Our target is an acylphosphatase from Pseudomonadota.

Target sequence: MTGETSIRVLIEGRVQGVWFRGWTVEQATSRKLSGWVRNLVDGRVEALFHGPSHLVRDMVEACHKGPPAALVTRVETEASSEHPSPGFHQRPTA

Starting binder: MSKEILKRKIKEIAKEYGVDEKALEAAIFEGIETGNFNKPNKKLKKLGEKAAEAGDRAQTTAEKLLQ

Structure prediction before any mutation:
């Protein structure tokens, strides 16, 4: 364990149709995190962030705000053992 | 068909957000054809924040219509 972690995030609120997925790709990429983001059919946004623990924590904190058009009401986190591919990208809606 | 309904909704979204209808339509159909919205979403973002928001709204609409 070299100080890297994977955290799965579920984001609730007015978070679809507001550039959340694109914003997440930009923000995670700027922190050089690996992982992915997607819309869920139930209206939530789901993401996985992998990288240095302090950068993952900073990214999760940023998700409480989101892009300007978003209104985030809840951010749930869960430790994950997923080892994502390098880079950060959108995945298909699930 | 579903394509014509989607084009009509894209036109409505473009008008609502004040963005170029043809640019929005092109981005959404590129994402559908390739199965990947990253590149077309970046193209819309370069046009401005409203275009990026319109693109995300239109992508969501397309995903619901094509289920």
């Amino acid at each position: 364990m070299t100080g890297e972690t994977s955290i799965r995030v579920l984001i609730e609120g007015r978070v679809q149709g507001v550039w959340f997925r694109g914003w997440t790709v930009e923000q995670a990429t700027s922190r050089k995190l690996s992982g992915w983001v997607r819309n869920l059919v139930d209206g939530r946004v789901e993401a996985l962030f992998h990288g240095p623990s302090h950068l993952v924590r900073d990214m999760v904190e940023a998700c409480h705000k989101g892009p300007p058009a978003a209104l985030v009401t809840r951010v749930e986190t869960e430790a994950s053992s997923e080892h994502p591919s390098p880079g950060f990208h959108q995945r298909p809606t699930a | 068909m579903s394509k014509e309904i989607l084009k009509r909704k894209i036109k409505e979204i473009a008008k609502e957000y004040g963005v170029d209808e043809k640019a929005l339509e092109a981005a959404i159909f590129e994402g559908i054809e390739t199965g990947n919205f990253n590149k077309p979403n970046k193209k819309l973002k370069k046009l401005g924040e409203k275009a990026a928001e319109a693109g995300d709204r239109a992508q969501t609409t397309a995903e619901k219509l094509l289920q």

Every structure and every shift in binding here is a computational prediction, unconfirmed by measurement.

We begin with E63->R. The binder's E63, on helix 4, forms a salt bridge with the target's R21 and a hydrogen bond with its T93. If this mutation is introduced, binding is predicted to weaken. The variant has no reliable placement on the target, plausibly because two positive charges would face each other. We keep the starting binder as the parent, the design we mutate next.

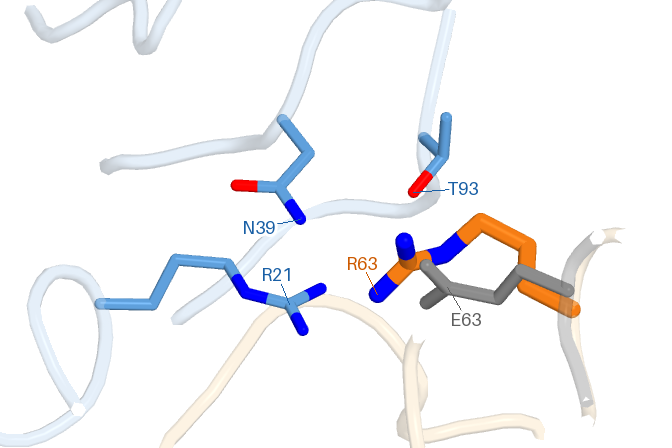
E63->R laid onto the parent's pose, with the old side chain gray, the new one orange, and target residues R21, N39 and T93 blue. Throughout, dashed lines are the polar contacts of just the one model drawn; the text counts only contacts that most of the models share.

Next come E49->R, D56->L and Q67->N. The binder's E49 rests on target P68, and its loop residue Q67 grazes target V41. D56, on helix 4, hydrogen-bonds to the target's backbone at G17, V18 and W19 and pairs with target R21. Note on this trio: predicted binding goes down. The complex becomes uncertain, and the parent stays. Leucine cannot replace aspartate's polar bonds, which makes it a suspect, though we cannot separate the three mutations.

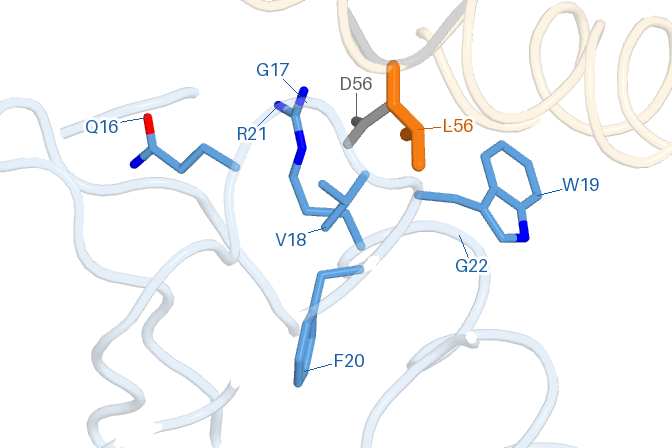
D56->L laid onto the parent's pose, beside target residues Q16 through G22.

Now we combine N38->Q and K45->R, on helix 3, with E63->D. The binder's N38 brushes target Q90, K45 lies against target W19 and pairs with target E26, and E63 holds target R21 and T93. For this variant, the predicted strength of binding grows. Q38 reaches the target's backbone at F88 and Q90, while R45 and D63 keep their predecessors' partners. The binder's E53 leaves target A69. Glutamine's extra reach may help, but no single mutation can claim the gain. This design becomes the parent.

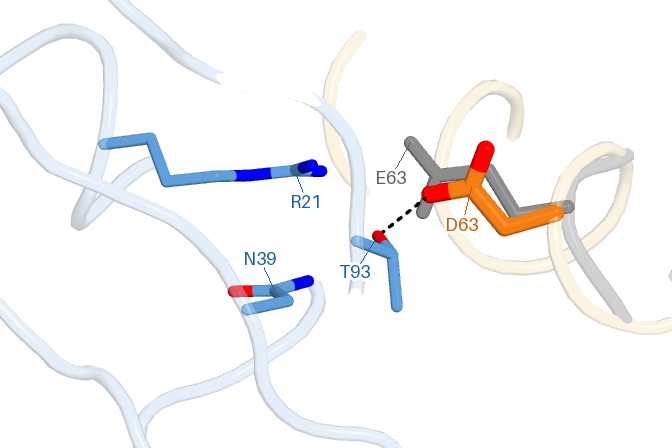
E63->D with target residues R21, N39 and T93.

Consider R45->Y, E49->Q and D56->P. The binder's R45 engages target W19 and E26, E49 brushes target P68, and D56 grips the target's G17 to W19 loop and R21. Under these mutations, the interface is expected to become much weaker. No dependable complex emerges. Proline removes the carboxylate and may also distort helix 4, although the other mutations could contribute.

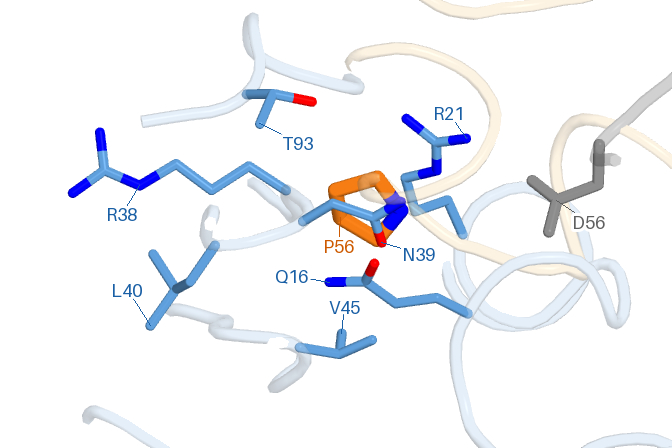
D56->P laid onto the parent's pose, with target residues including Q16, R21 and N39.

Next is N41->I. The binder's N41, on helix 3, only skims target Q90. If isoleucine is introduced, binding is predicted to improve. The new side chain hardly meets target W19, but the binder's Q38 rearranges, trading the backbone of target Q90 for that residue's side chain and for target G22. The benefit may therefore be indirect, through how the helix sits. We carry I41 forward.

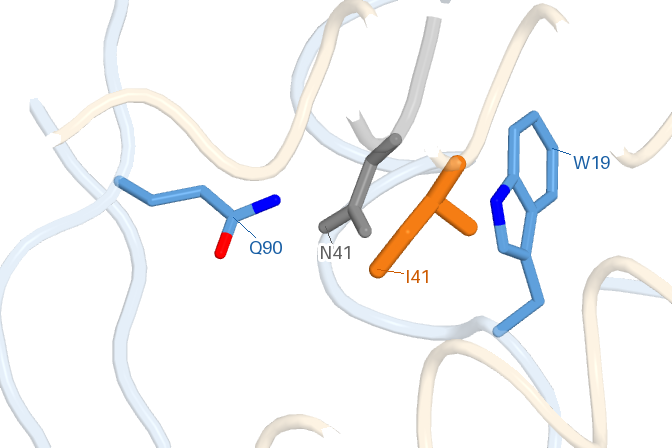
N41->I with target residues W19 and Q90.

Let us turn to K64->L. The binder's K64, on helix 4, has no lasting contact with the target. Note on this mutation: predicted binding goes up sharply. Leucine lightly brushes target V41 and T93, and the neighboring D63 gains a hydrogen bond to the backbone of T93, although R45 loses its salt bridge with target E26. Leucine suits helices and may steady this end of the binder against the target's last residue. L64 joins the parent.

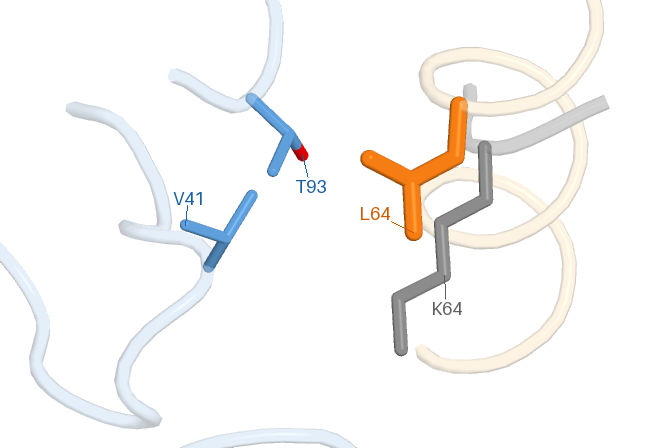
K64->L with target residues V41 and T93.

With L64->A, we shorten that same side chain beside target V41 and T93. For this variant, the computed strength of binding shrinks greatly. Alanine keeps no regular contact, and the binder's D63 and Q67 both lose hydrogen bonds to the backbone of target T93. Since alanine also favors helices, leucine's nonpolar bulk probably matters beyond any helix preference. We keep L64.

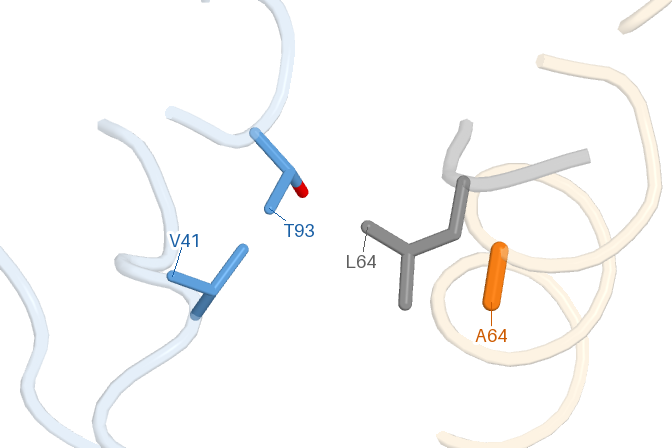
L64->A with target residues V41 and T93.

One position back, we try D63->L. The binder's D63 pairs with target R21 and bonds to both the side chain and backbone of target T93. Under this mutation, the modelled interface becomes far weaker. The binder cannot be placed with confidence, likely because leucine offers neither the charge nor the hydrogen bonds these partners need.

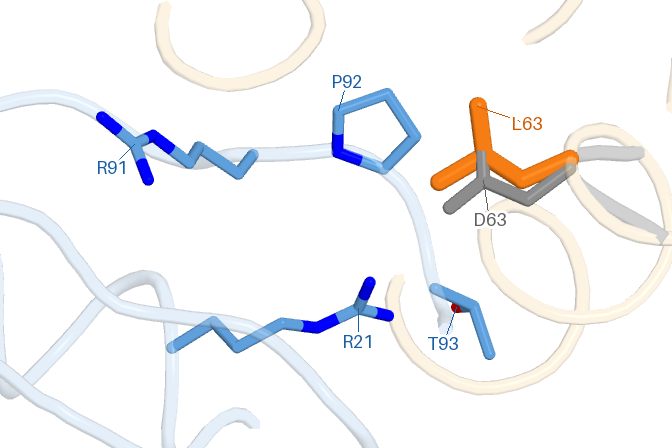
D63->L laid onto the parent's pose, with target residues R21, R91, P92 and T93.

We return to helix 3 for Q38->K. The binder's Q38 rests on target G22 and V25 and hydrogen-bonds to target Q90 and the backbone of G22. If lysine is introduced, binding is expected to weaken severely. No trustworthy arrangement is found. A positive charge may be poorly tolerated against this partly nonpolar patch.

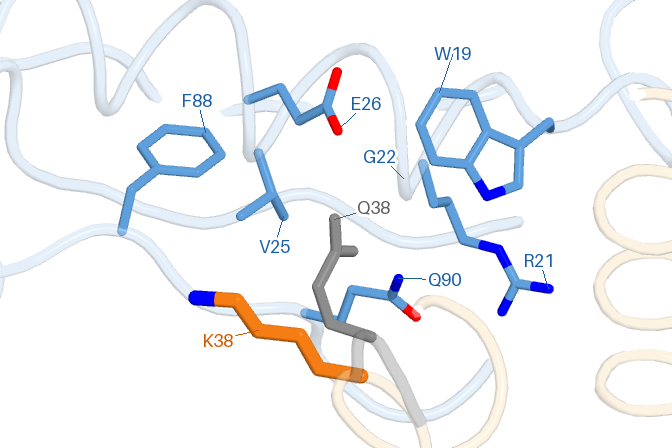
Q38->K with target residues including G22, V25 and Q90.

Now take K42->Y, E53->H and D63->E. The binder's K42 pairs with target E26, E53 leans on target V18, and D63 holds target R21 and T93. Note on this combination: predicted binding stays roughly put. Y42 lies against target W19 and E26, H53 against target G17 and V18, and E63 adds target P92. However, the salt bridge at 42 goes, as does a hydrogen bond from the binder's Y17 to the backbone of target G17. Gains and losses may cancel, and the parent stays.

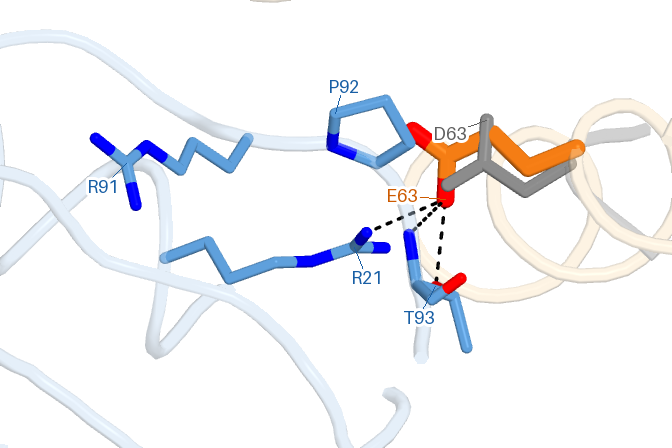
D63->E with target residues R21, R91, P92 and T93.

The next design has R45->L, E53->L and T60->L. The binder's R45 rests on target W19 and E53 on target V18, while T60 hydrogen-bonds to target R21 and N39 and touches T93. For this variant, the predicted strength of binding shrinks steeply. L53 adds target A69, but L45 and L60 make only glancing contacts. The binder's A52 leaves target W19, and its Y17 and D63 lose bonds to the target's backbone. Losing threonine's hydroxyl is one plausible cost among several.

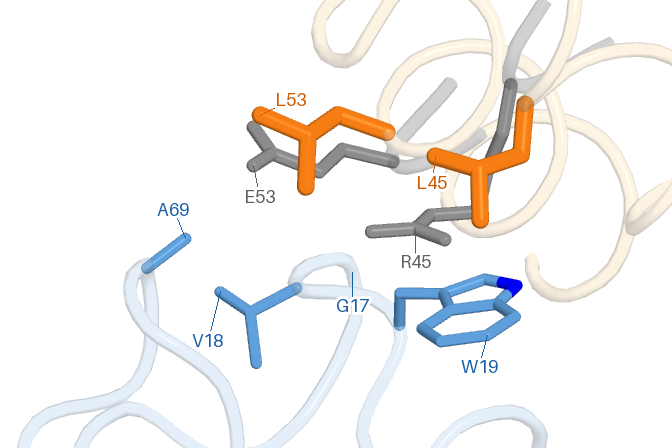
E53->L and R45->L with target residues G17, V18, W19 and A69.

E53->M changes just the helix 4 residue lying on target V18. Under this mutation, the interface is expected to become neither clearly stronger nor weaker. Methionine touches target V18 and A69, while the binder's Y17 again loses its bond to target G17. The extra packing may merely offset that loss. We keep E53.

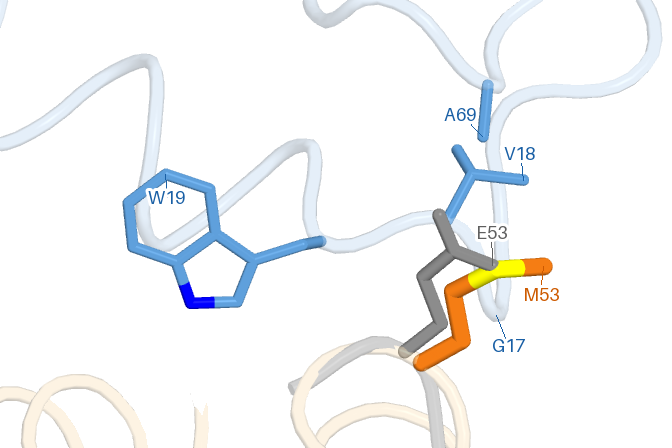
E53->M with target residues G17, V18, W19 and A69.

Further along helix 4 comes Q59->D. The binder's Q59 lies against target R21 and hydrogen-bonds to target Q90. If aspartate is introduced, binding is predicted to weaken greatly. D59 keeps the bond to Q90 and pairs with R21, but the binder's D63 loses its own bridge to that arginine. Q38 also loses contacts with target G22 and Q90, though R45 regains target E26. The new acid seems to compete for an arginine that is already well served.

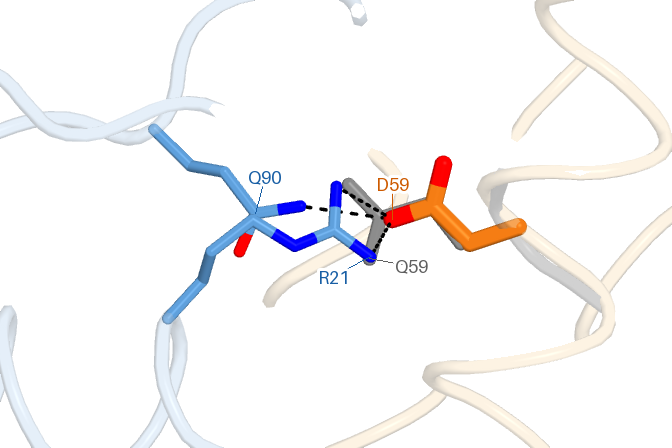
Q59->D with target residues R21 and Q90.

Here is D63->E on its own, changing the acid that holds target R21 and T93. Note on this mutation: computed binding goes up. Glutamate preserves those contacts and also reaches target P92, presumably thanks to its extra methylene. The parent takes E63, restoring the starting residue.

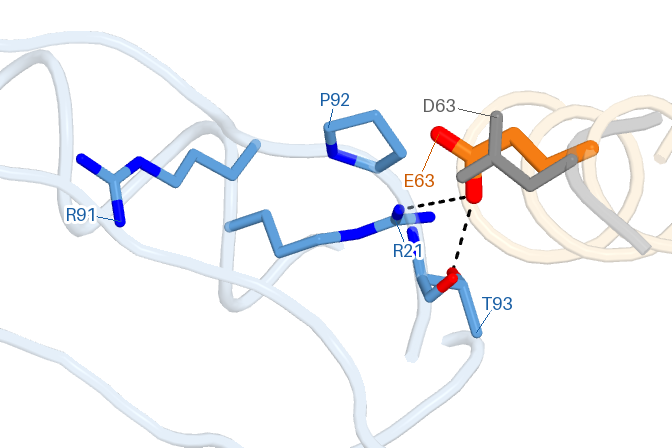
D63->E with target residues R21, R91, P92 and T93.

With Q38->V, we replace the binder's glutamine that meets target G22, V25 and Q90. For this variant, the predicted strength of binding persists at about the same level. Valine sits against V25 and Q90 without the hydrogen bonds, which suggests that compact nonpolar packing can stand in for them. We retain Q38.

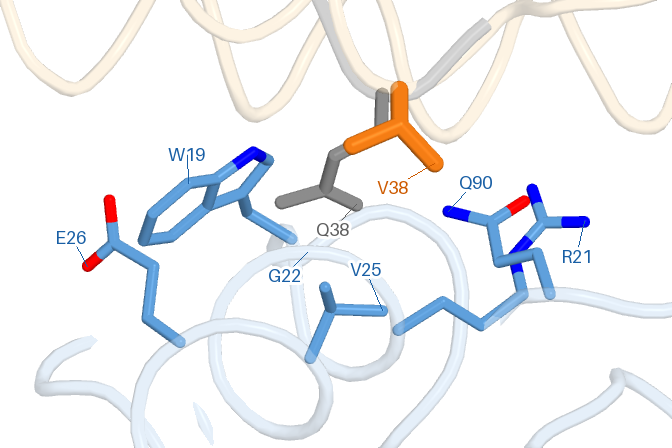
Q38->V with target residues including G22, V25 and Q90.

Now we combine E53->H, Q59->E and E63->T. The binder's E53 touches target V18, Q59 meets target R21 and Q90, and E63 engages target R21, P92 and T93. Under these mutations, the modelled interface becomes much weaker. The binder has no convincing placement. Removing the acid at 63 and adding one at 59 both echo earlier setbacks, but we cannot apportion the loss.

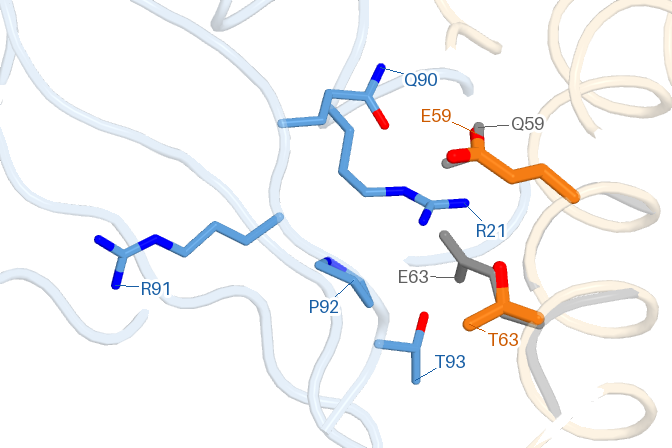
E63->T and Q59->E laid onto the parent's pose, with target residues R21 and Q90 through T93.

Our best design is the parent produced by the lone D63->E. It differs from the start by N38->Q, N41->I, K45->R and K64->L, and is predicted to bind far better.

Final binder: MSKEILKRKIKEIAKEYGVDEKALEAAIFEGIETGNFQKPIKKLRKLGEKAAEAGDRAQTTAELLLQ

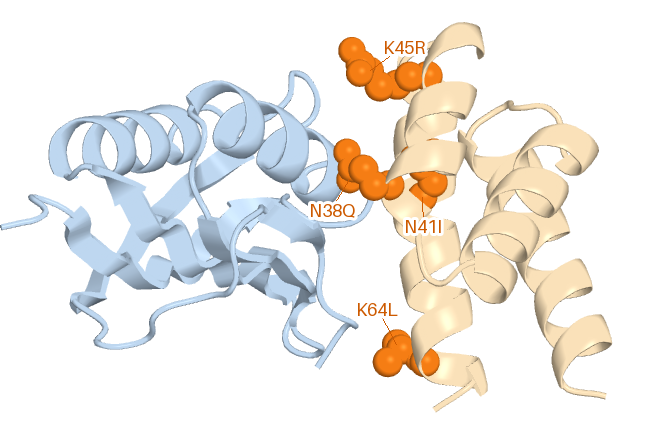
The final complex, with the target pale blue, the binder pale orange, and side chains that differ from the start as orange spheres.

So what does this target want? The predictions favor two binder acids around target R21: an aspartate at 56 that also bonds to the target's backbone from G17 to W19, and an acid at 63, preferably glutamate, that reaches target P92 and T93. Between them sit neutral polar residues, Q59 bonding to target Q90 and T60 to target R21 and N39. D56 and T60 change only alongside other mutations, so their importance is inferred.

Around this core, the predictions favor bulky nonpolar side chains, isoleucine at binder position 41 and especially leucine at 64, despite their light contacts. Position 38 accepts glutamine or valine, 53 accepts glutamate or methionine, and arginine at 45 serves both target W19 and E26. They disfavor losing the acid at 63, adding one at 59, placing lysine at 38 or trimming 64 to alanine and, less certainly, putting nonpolar residues at 56 or 60.